A tryptophan on a β-strand, with a phenylalanine on another strand and several acidic residues around it, marks the site on this target, a DUF6389 family protein from Microbacteriaceae. The binder was a nanobody of 126 residues. Nothing was measured at the bench; every structure and outcome here came from computational prediction.

Target sequence: MDHTEYQSAVLTVLDGATTASSACVAAIHRATVNAGADVLIEVFVDQDVEGPFSVWVRFEGDHAVALDRELGDERELFSVIWGEEGWEPPVPPRPAGWSRQRLTEAIVAAVAAWVGPLIPAGTPAVHWEVAPHDGIVDGIAVGPVTA

Starting nanobody: EVQLVESGGGLVQAGDSLRLSCTASGRTLSDLRVAWFRQAPGKEREFVSVIMEVLGITDYADSVRGRFSISADSAKNTVYLQMNSLKPEDTAVYYCAVGSLFSSRGRRIPSQYSHWGQGTQVTVSS

A model of the two together, with the target as the first chain:
């Protein structure tokens, strides 16, 4: 499976979560506009080569700790559960020969492509970024940024 | 490979307190979802509490909320369960378990945890 095919497969899985995640993103947007906190969309990628991942929001800046605590589980944008037939939703496994860095880069890119359109239009003076939890690749700015 | 060792169980009277410990080797607990489950004789394993320290999240079963408190000491790679106001129905073997943060939705479900300790017995007499 090539890079483009893998990213599209991950994006298809994320699209299945769009309705629930849009409500969460809207709540996060409202909280960050009120507090002026930056938004880090953290991607937790499986370190044991299975290919699952989760997506959580963390706030940065003044009031970040309080916002994280207040929103709690509302910060979860995507996760999986292990069912009888495997992961639910069925996240594509890591392609053969891919390093963890390459896998993480593809997942972060897919998450950025997915979440960007969900962020409400407007002019908040805050920054949104999708990045891996462990920093193995650079983050991607998302939302109403023109650069 | 992660290995988990529970300790702190024992025989106590109703109303007493105990503190359970779960110490890990092989992985850093702060990077994992760490939970306590318990199992009374003839019953299924039951969720007690979970901590996901890096996410700032704790959760409790309704039956223990307000009485039990979960916490972590990253320097010792140890998670604690403080159990106050113990009742006879708290009698069980208590297990520490770990799972990955990517599977956070199943935090209360035993099948979503990949590694388990041997368990520590807590007995609460009337």
């Amino acid at each position: 499976m090539d890079h483009t095919e893998y990213q599209s497969a991950v994006l298809t899985v994320l699209d299945g979560a769009t309705t629930a995640s849009s409500a969460c993103v809207a709540a996060i947007h409202r909280a960050t506009v009120n507090a002026g906190a930056d938004v880090l969309i953290e991607v937790f990628v499986d370190q044991d080569v299975e290919g699952p991942f989760s997506v959580w929001v963390r706030f940065e800046g003044d009031h970040a700790v309080a916002l994280d605590r207040e929103l709690g589980d509302e910060r979860e944008l995507f996760s999986v559960i292990w069912g009888e037939e495997g992961w639910e939703p069925p996240v594509p496994p890591r392609p053969a020969g891919w390093s963890r860095q390459r896998l993480t880069e593809a997942i972060v890119a897919a998450v950025a492509a997915w979440v960007g359109p969900l962020i409400p239009a407007g002019t908040p003076a805050v920054h949104w970024e999708v990045a891996p939890h462990d920093g193995i690749v650079d983050g991607i700015a998302v939302g109403p940024v023109t650069a | 490979e992660v290995q988990l060792v529970e300790s702190g169980g024992g025989l106590v009277q109703a109303g007493d307190s105990l503190r359970l410990s779960c110490t890990a080797s092989g992985r850093t607990l702060s990077d994992l979802r760490v939970a306590w489950f318990r199992q009374a004789p003839g019953k299924e394993r039951e969720f007690v509490s979970v901590i996901m320290e890096v996410l700032g999240i704790t959760d409790y079963a309704d039956s223990v909320r307000g009485r039990f408190s979960i916490s972590a000491d990253s320097a010792k790679n140890t998670v604690y369960l403080q159990m106050n106001s113990l009742k006879p129905e708290d009698t069980a073997v208590y297990y520490c378990a770990v799972g990955s943060l990517f599977s956070s939705r199943g935090r209360r479900i035993p099948s979503q945890y990949s590694h388990w300790g041997q368990g520590t017995q807590v007995t609460v007499s009337s």

Numbering runs sequentially along each chain, without an antibody numbering scheme. Initially, the nanobody's CDR2 loop rested on target Phe44 and Trp56, while CDR3 reached across to target Ile81 and Trp82. Each round mutated the parent, meaning the best nanobody so far, and was compared with it.

Round 1 changed arginine 105 to aspartate in CDR3. The arginine had hydrogen-bonded to target Ser79, including its backbone. The predicted outcome was a large loss of affinity, and the parent was kept. No reliable pose emerged. Aspartate is short, cannot donate those bonds, and probably met repulsion from the acidic surface.

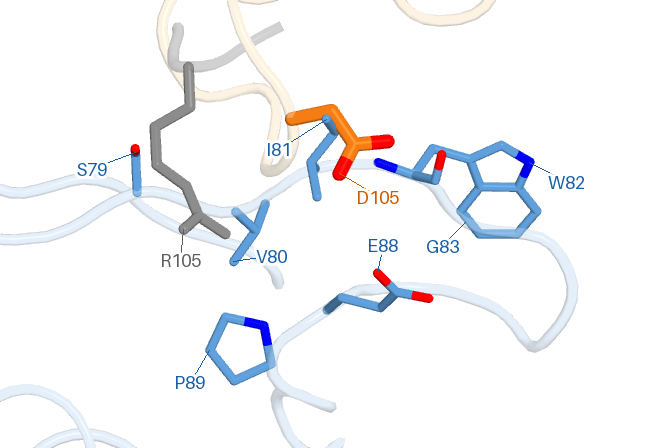
Arginine 105 to aspartate, overlaid on the parent's pose near target Ser79 and Ile81, with the old side chain gray, the new one orange and target residues blue. Dashes in these pictures mark polar contacts in a single prediction; the text counts only contacts that most of the models share.

Round 2 changed glutamine 112 to asparagine in CDR3. The glutamine had packed against target Ile81 and Trp82 and hydrogen-bonded to the latter's backbone. The bottom line was much poorer predicted binding, so the parent stayed. The variant could not be placed with confidence; one methylene shorter, its amide may have fallen short of the target backbone.

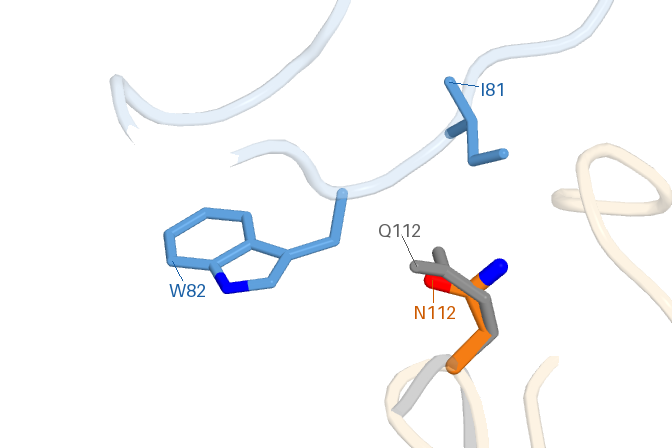
Glutamine 112 to asparagine, overlaid on the parent's pose beside target Ile81 and Trp82.

Round 3 combined leucine 55 to lysine with glutamine 112 to glutamate. The CDR2 leucine had lain on target Phe44 and Trp56, its backbone bonded to target Arg75, while the glutamine held target Ile81 and Trp82. The takeaway was that modelled binding deteriorated sharply, and both mutations were dropped. No dependable pose formed. Each put a charge against hydrophobic groups, so either could have been responsible.

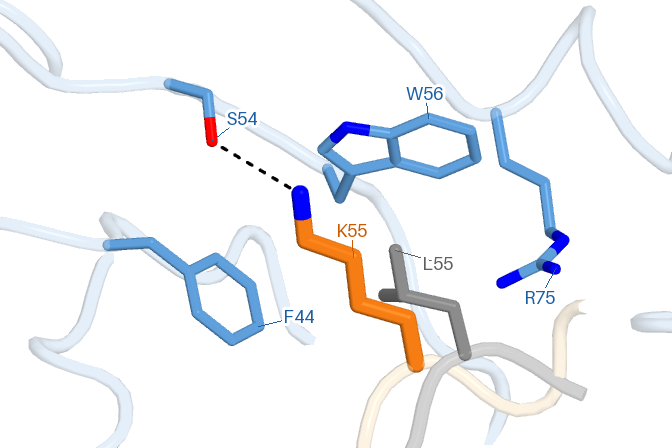
Leucine 55 to lysine near target Phe44, Trp56 and Arg75.

Round 4 changed serine 103 to tryptophan in CDR3, replacing a hydrogen bond partner of the target's Val80 backbone. The prediction was a large loss of affinity, leaving the parent in place. The pose was again uncertain, perhaps because the bulky indole could not fit where a small hydroxyl had sat.

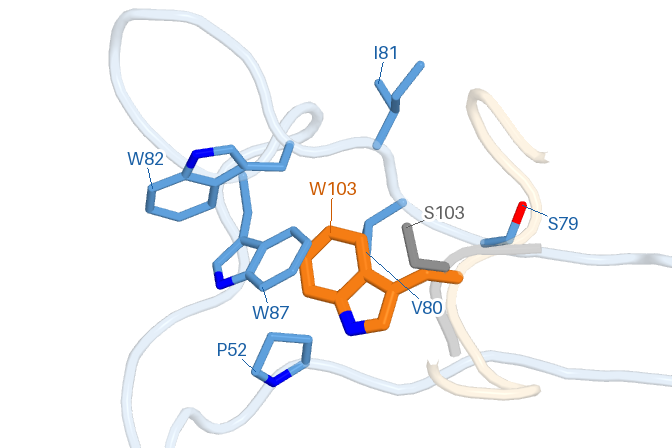
Serine 103 to tryptophan, overlaid on the parent's pose near target Val80 and Trp82.

Round 5 changed serine 104 to alanine in CDR3. The serine had touched target Trp56 and hydrogen-bonded to target Glu76. On balance, predicted binding improved, and this variant became the parent. Alanine kept the Trp56 contact and bonded to Glu76 through its backbone. The hydroxyl was apparently dispensable, although the contacts alone did not explain the gain.

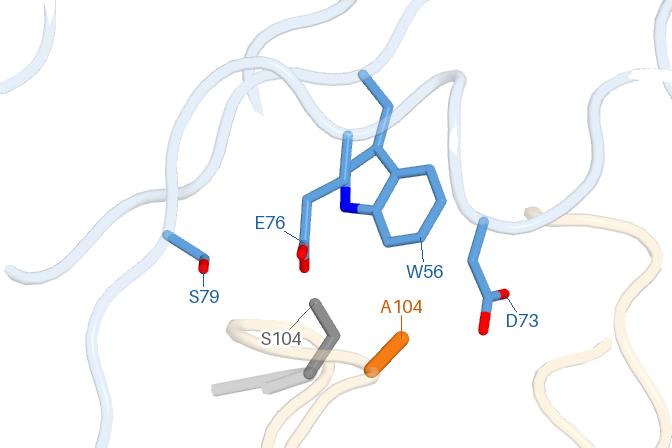
Serine 104 to alanine beside target Trp56 and Glu76.

Round 6 changed phenylalanine 102 to threonine in CDR3. The ring had nestled among target Val45, Asp46, Pro52, Phe53 and Trp87, with a main-chain hydrogen bond to target Val80. Modelled binding held steady, and the parent was retained. Threonine lost Val45 and Trp87 but kept the rest, suggesting that the large ring contributed less than its size implied.

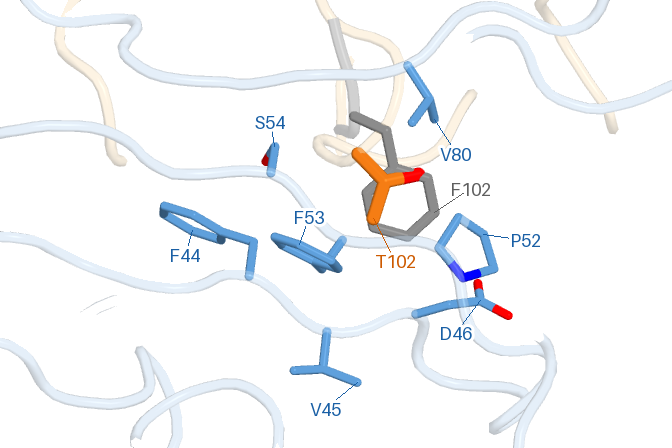
Phenylalanine 102 to threonine among target Asp46, Pro52, Phe53 and Val80.

Round 7 changed phenylalanine 102 to proline, removing the same ring and the backbone NH available to target Val80. The predicted outcome was a large gain of affinity, and proline was carried forward. It packed on target Phe44, and its backbone bonded to target Ser54 and Trp56. Binder Leu101 gave up its own bond to Ser54 and reached target Asp46, while binder Asp31 met target His133 and binder Leu55 met target Arg58. Proline restricts backbone rotation and probably reseated the loop in a better-fitting shape.

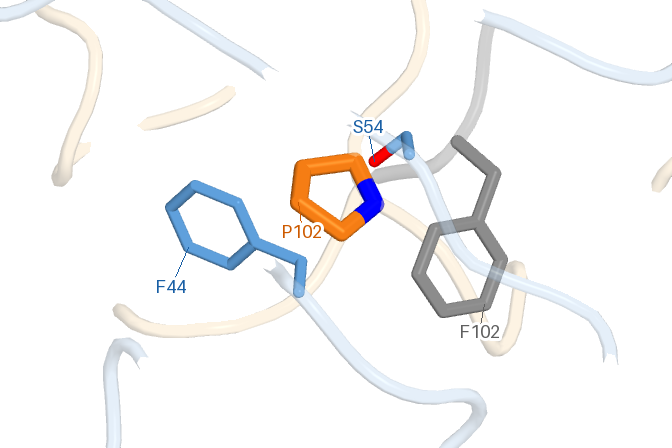
Phenylalanine 102 to proline near target Phe44 and Ser54, with the earlier binder overlaid on the variant's pose.

Round 8 changed serine 114 to alanine, at a CDR3 position with no persistent target contact. In sum, predicted binding was unaffected, and the parent stood. Alanine also stayed clear of the target, and the loss of a contact between binder Val54 and target His133 seemed to cost little.

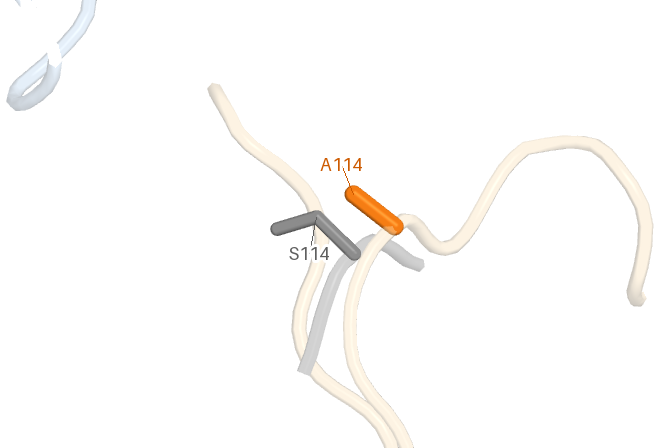
Serine 114 to alanine, with no target residue near enough to draw.

Round 9 paired serine 100 to tryptophan with serine 103 to threonine in CDR3. The serines had hydrogen-bonded to target Asp46 and Glu76, respectively. The takeaway was that modelled binding improved, and the double mutant became the parent. Tryptophan packed against target Trp82 and Trp87, threonine against target Ser79, and binder Met52 gained target Trp56. Burying aromatic surface plausibly outweighed the lost hydrogen bonds, but neither mutation was tested alone.

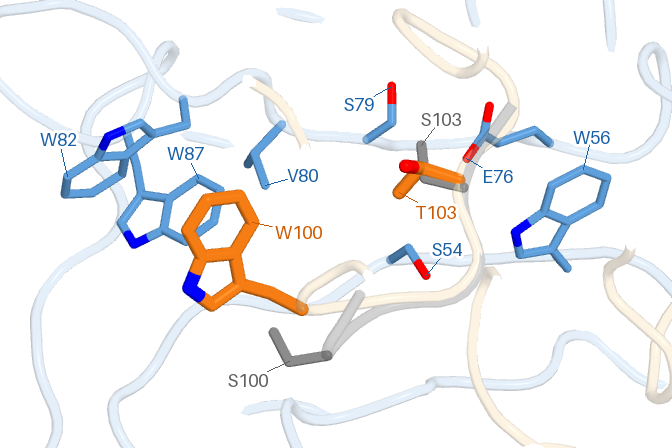
Serine 100 to tryptophan and serine 103 to threonine near target Ser79, Trp82 and Trp87.

Round 10 combined aspartate 31 to glutamate with leucine 55 to isoleucine. The CDR1 aspartate had packed on and hydrogen-bonded to target His133; the leucine still covered target Phe44 and Trp56. The prediction was essentially no change in affinity, and neither was adopted. Glutamate touched His133 without the hydrogen bond, and isoleucine reproduced leucine's contacts, as might be expected of a similar hydrophobic side chain.

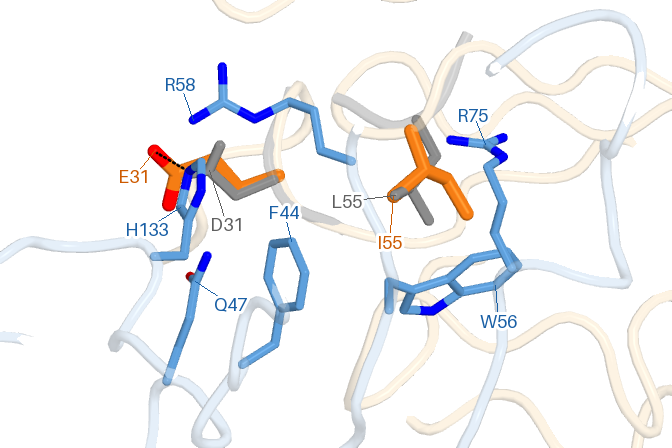
Aspartate 31 to glutamate and leucine 55 to isoleucine near target His133, Phe44 and Trp56.

Round 11 combined proline 102 to tyrosine with threonine 103 to lysine. Proline had lain on target Phe44, with backbone bonds to target Ser54 and Trp56, and threonine on target Ser79. The bottom line was far poorer predicted binding, so the parent stayed. The local contacts survived, and lysine added a bond to the target's Val80 backbone. However, in CDR1, binder Arg27 stopped packing on target Gln47 and binder Asp31 left target His133. Lost rigidity or added bulk may have shifted the nanobody; the two mutations could not be separated.

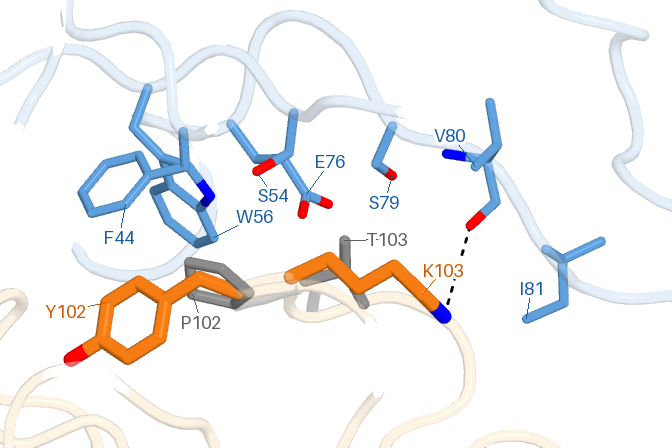
Proline 102 to tyrosine and threonine 103 to lysine near target Phe44, Ser79 and Val80.

Round 12 changed glycine 106 to glutamine, where CDR3 had only grazed target Ile81. Modelled binding held steady, and glycine remained. Glutamine packed on Ile81, and binder Thr103 and Arg105 gained hydrogen bonds to target Ser79. These additions were perhaps too exposed to water to pay off.

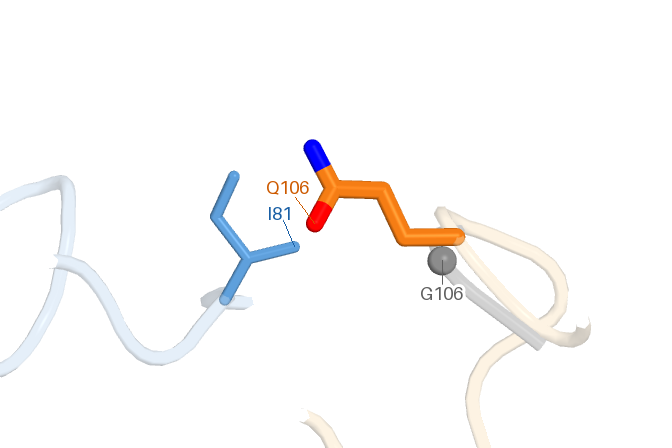
Glycine 106 to glutamine beside target Ile81.

Round 13 changed leucine 32 to serine in CDR1, where leucine had rested on target Gln47. The predicted outcome was no appreciable change in affinity, and the parent was kept. Serine hydrogen-bonded to Gln47 instead, suggesting that this polar neighbour accepted either kind of contact.

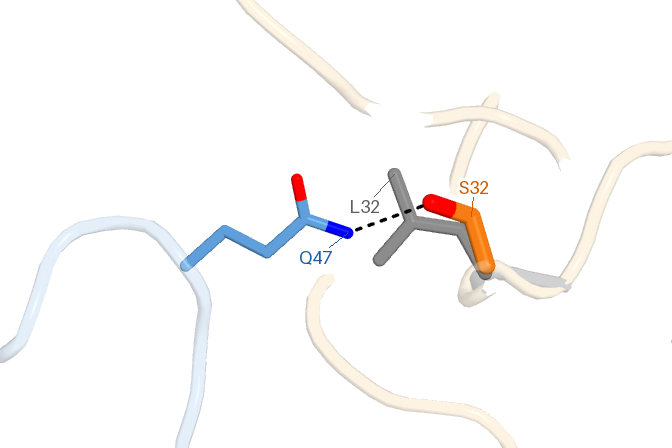
Leucine 32 to serine beside target Gln47.

Round 14 changed leucine 55 to glutamate, again replacing the side chain on target Phe44 and Trp56. On balance, predicted binding was poorer, and leucine stayed. Glutamate kept Trp56 and the backbone bond to target Arg75 but lost Phe44. A carboxylate probably suited this aromatic patch poorly, despite the target arginines nearby.

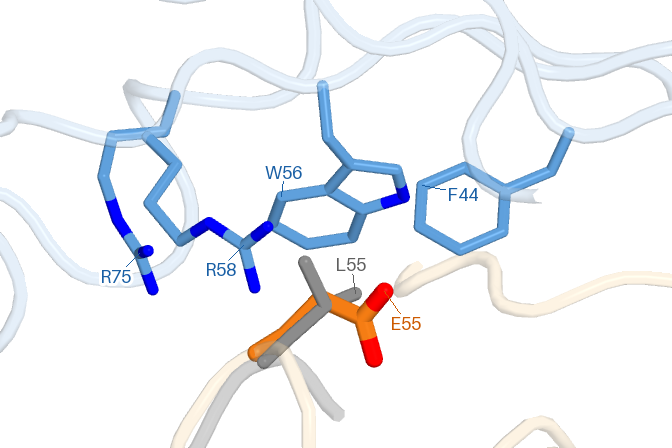
Leucine 55 to glutamate among target Phe44, Trp56, Arg58 and Arg75.

Round 15 paired threonine 103 to serine with alanine 104 to serine. Threonine had touched target Ser79; alanine had touched target Trp56 and Asp73, its backbone bonded to target Glu76. The takeaway was that modelled binding held steady, so the parent stood. Both serines hydrogen-bonded to Glu76, while packing on Ser79 and Trp56 was lost, possibly an even trade. This hinted that Trp100 had supplied much of round 9's gain, and that alanine's earlier advantage depended on context.

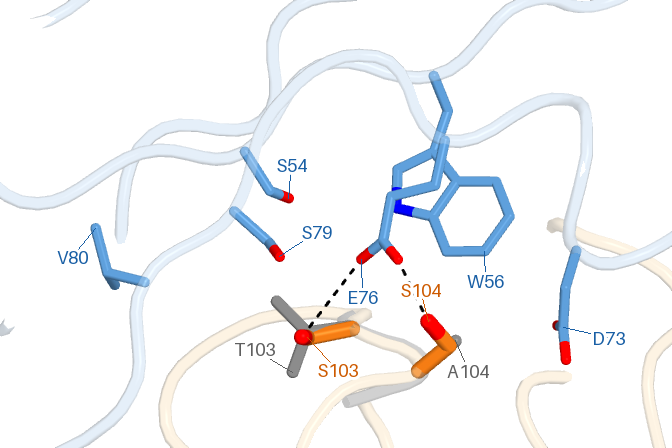
Threonine 103 to serine and alanine 104 to serine near target Trp56, Glu76 and Ser79.

Round 16 changed aspartate 31 to glutamate alone, lengthening the partner of target His133. The prediction was no real change in affinity, and aspartate remained. Glutamate kept both the packing and the hydrogen bond, so either acid apparently could reach.

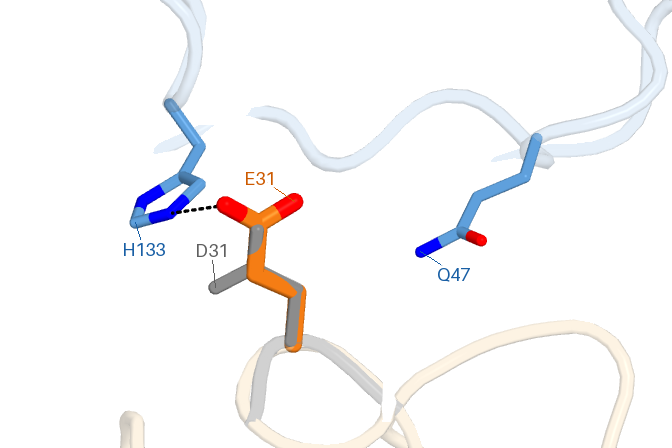
Aspartate 31 to glutamate near target His133 and Gln47.

Round 17 changed arginine 105 to methionine; by now, the arginine packed on target Ile81. In sum, predicted binding was unaffected, and the parent was retained. Methionine made the same contact, suggesting that a long side chain sufficed here without a positive charge.

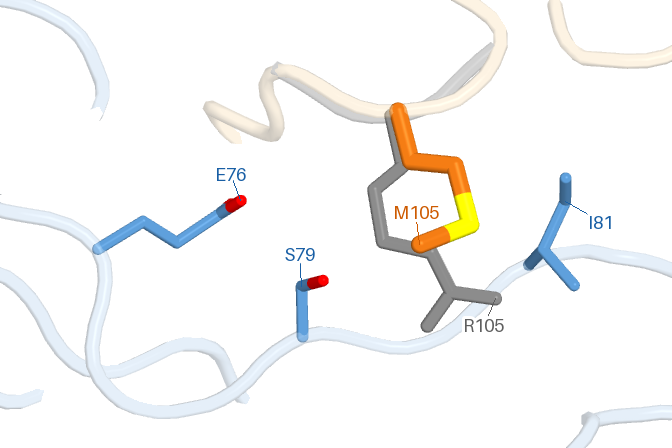
Arginine 105 to methionine beside target Ile81 and Ser79.

The best design was the parent from round 9, carrying serine 100 to tryptophan, phenylalanine 102 to proline, serine 103 to threonine and serine 104 to alanine. It had a confidently modelled interface and was predicted to bind far better than the starting nanobody.

Final nanobody: EVQLVESGGGLVQAGDSLRLSCTASGRTLSDLRVAWFRQAPGKEREFVSVIMEVLGITDYADSVRGRFSISADSAKNTVYLQMNSLKPEDTAVYYCAVGWLPTARGRRIPSQYSHWGQGTQVTVSS

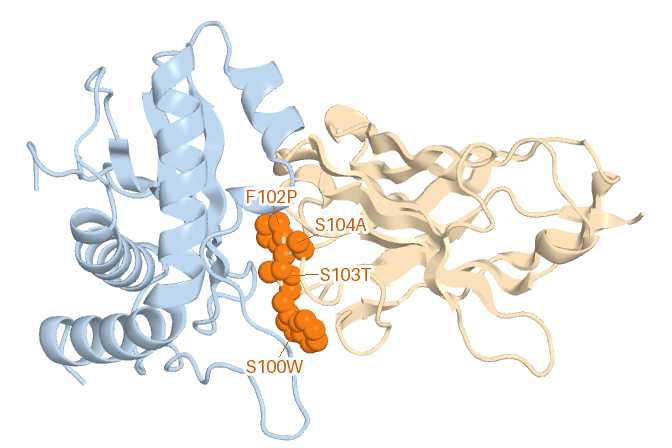
The whole complex, with the target pale blue, the binder pale orange and side chains that differ from the start as orange spheres.

The predictions favored a binder that covered the target's aromatic residues with a well-shaped CDR3. Binder position 102 did best as proline against target Phe44, with Leu101 beside it on target Val45, Asp46, Pro52 and Phe53. Position 100 suited tryptophan against target Trp82 and Trp87, position 55 a branched hydrophobic residue on target Phe44 and Trp56, and position 112 glutamine reaching the target's Trp82 backbone. Positions 103 and 104 favored small side chains, and 105 a long one along target Ile81. Salt bridges from binder Arg27 and Arg107 to target Asp48 and Asp73 complemented the acidic surface, though neither was tested, and binder positions 31, 32, 106 and 114 tolerated the substitutions tried. The predictions argued against charge at 55, aspartate at 105, shortening 112 and, less cleanly, bulk at 103 or giving up the proline.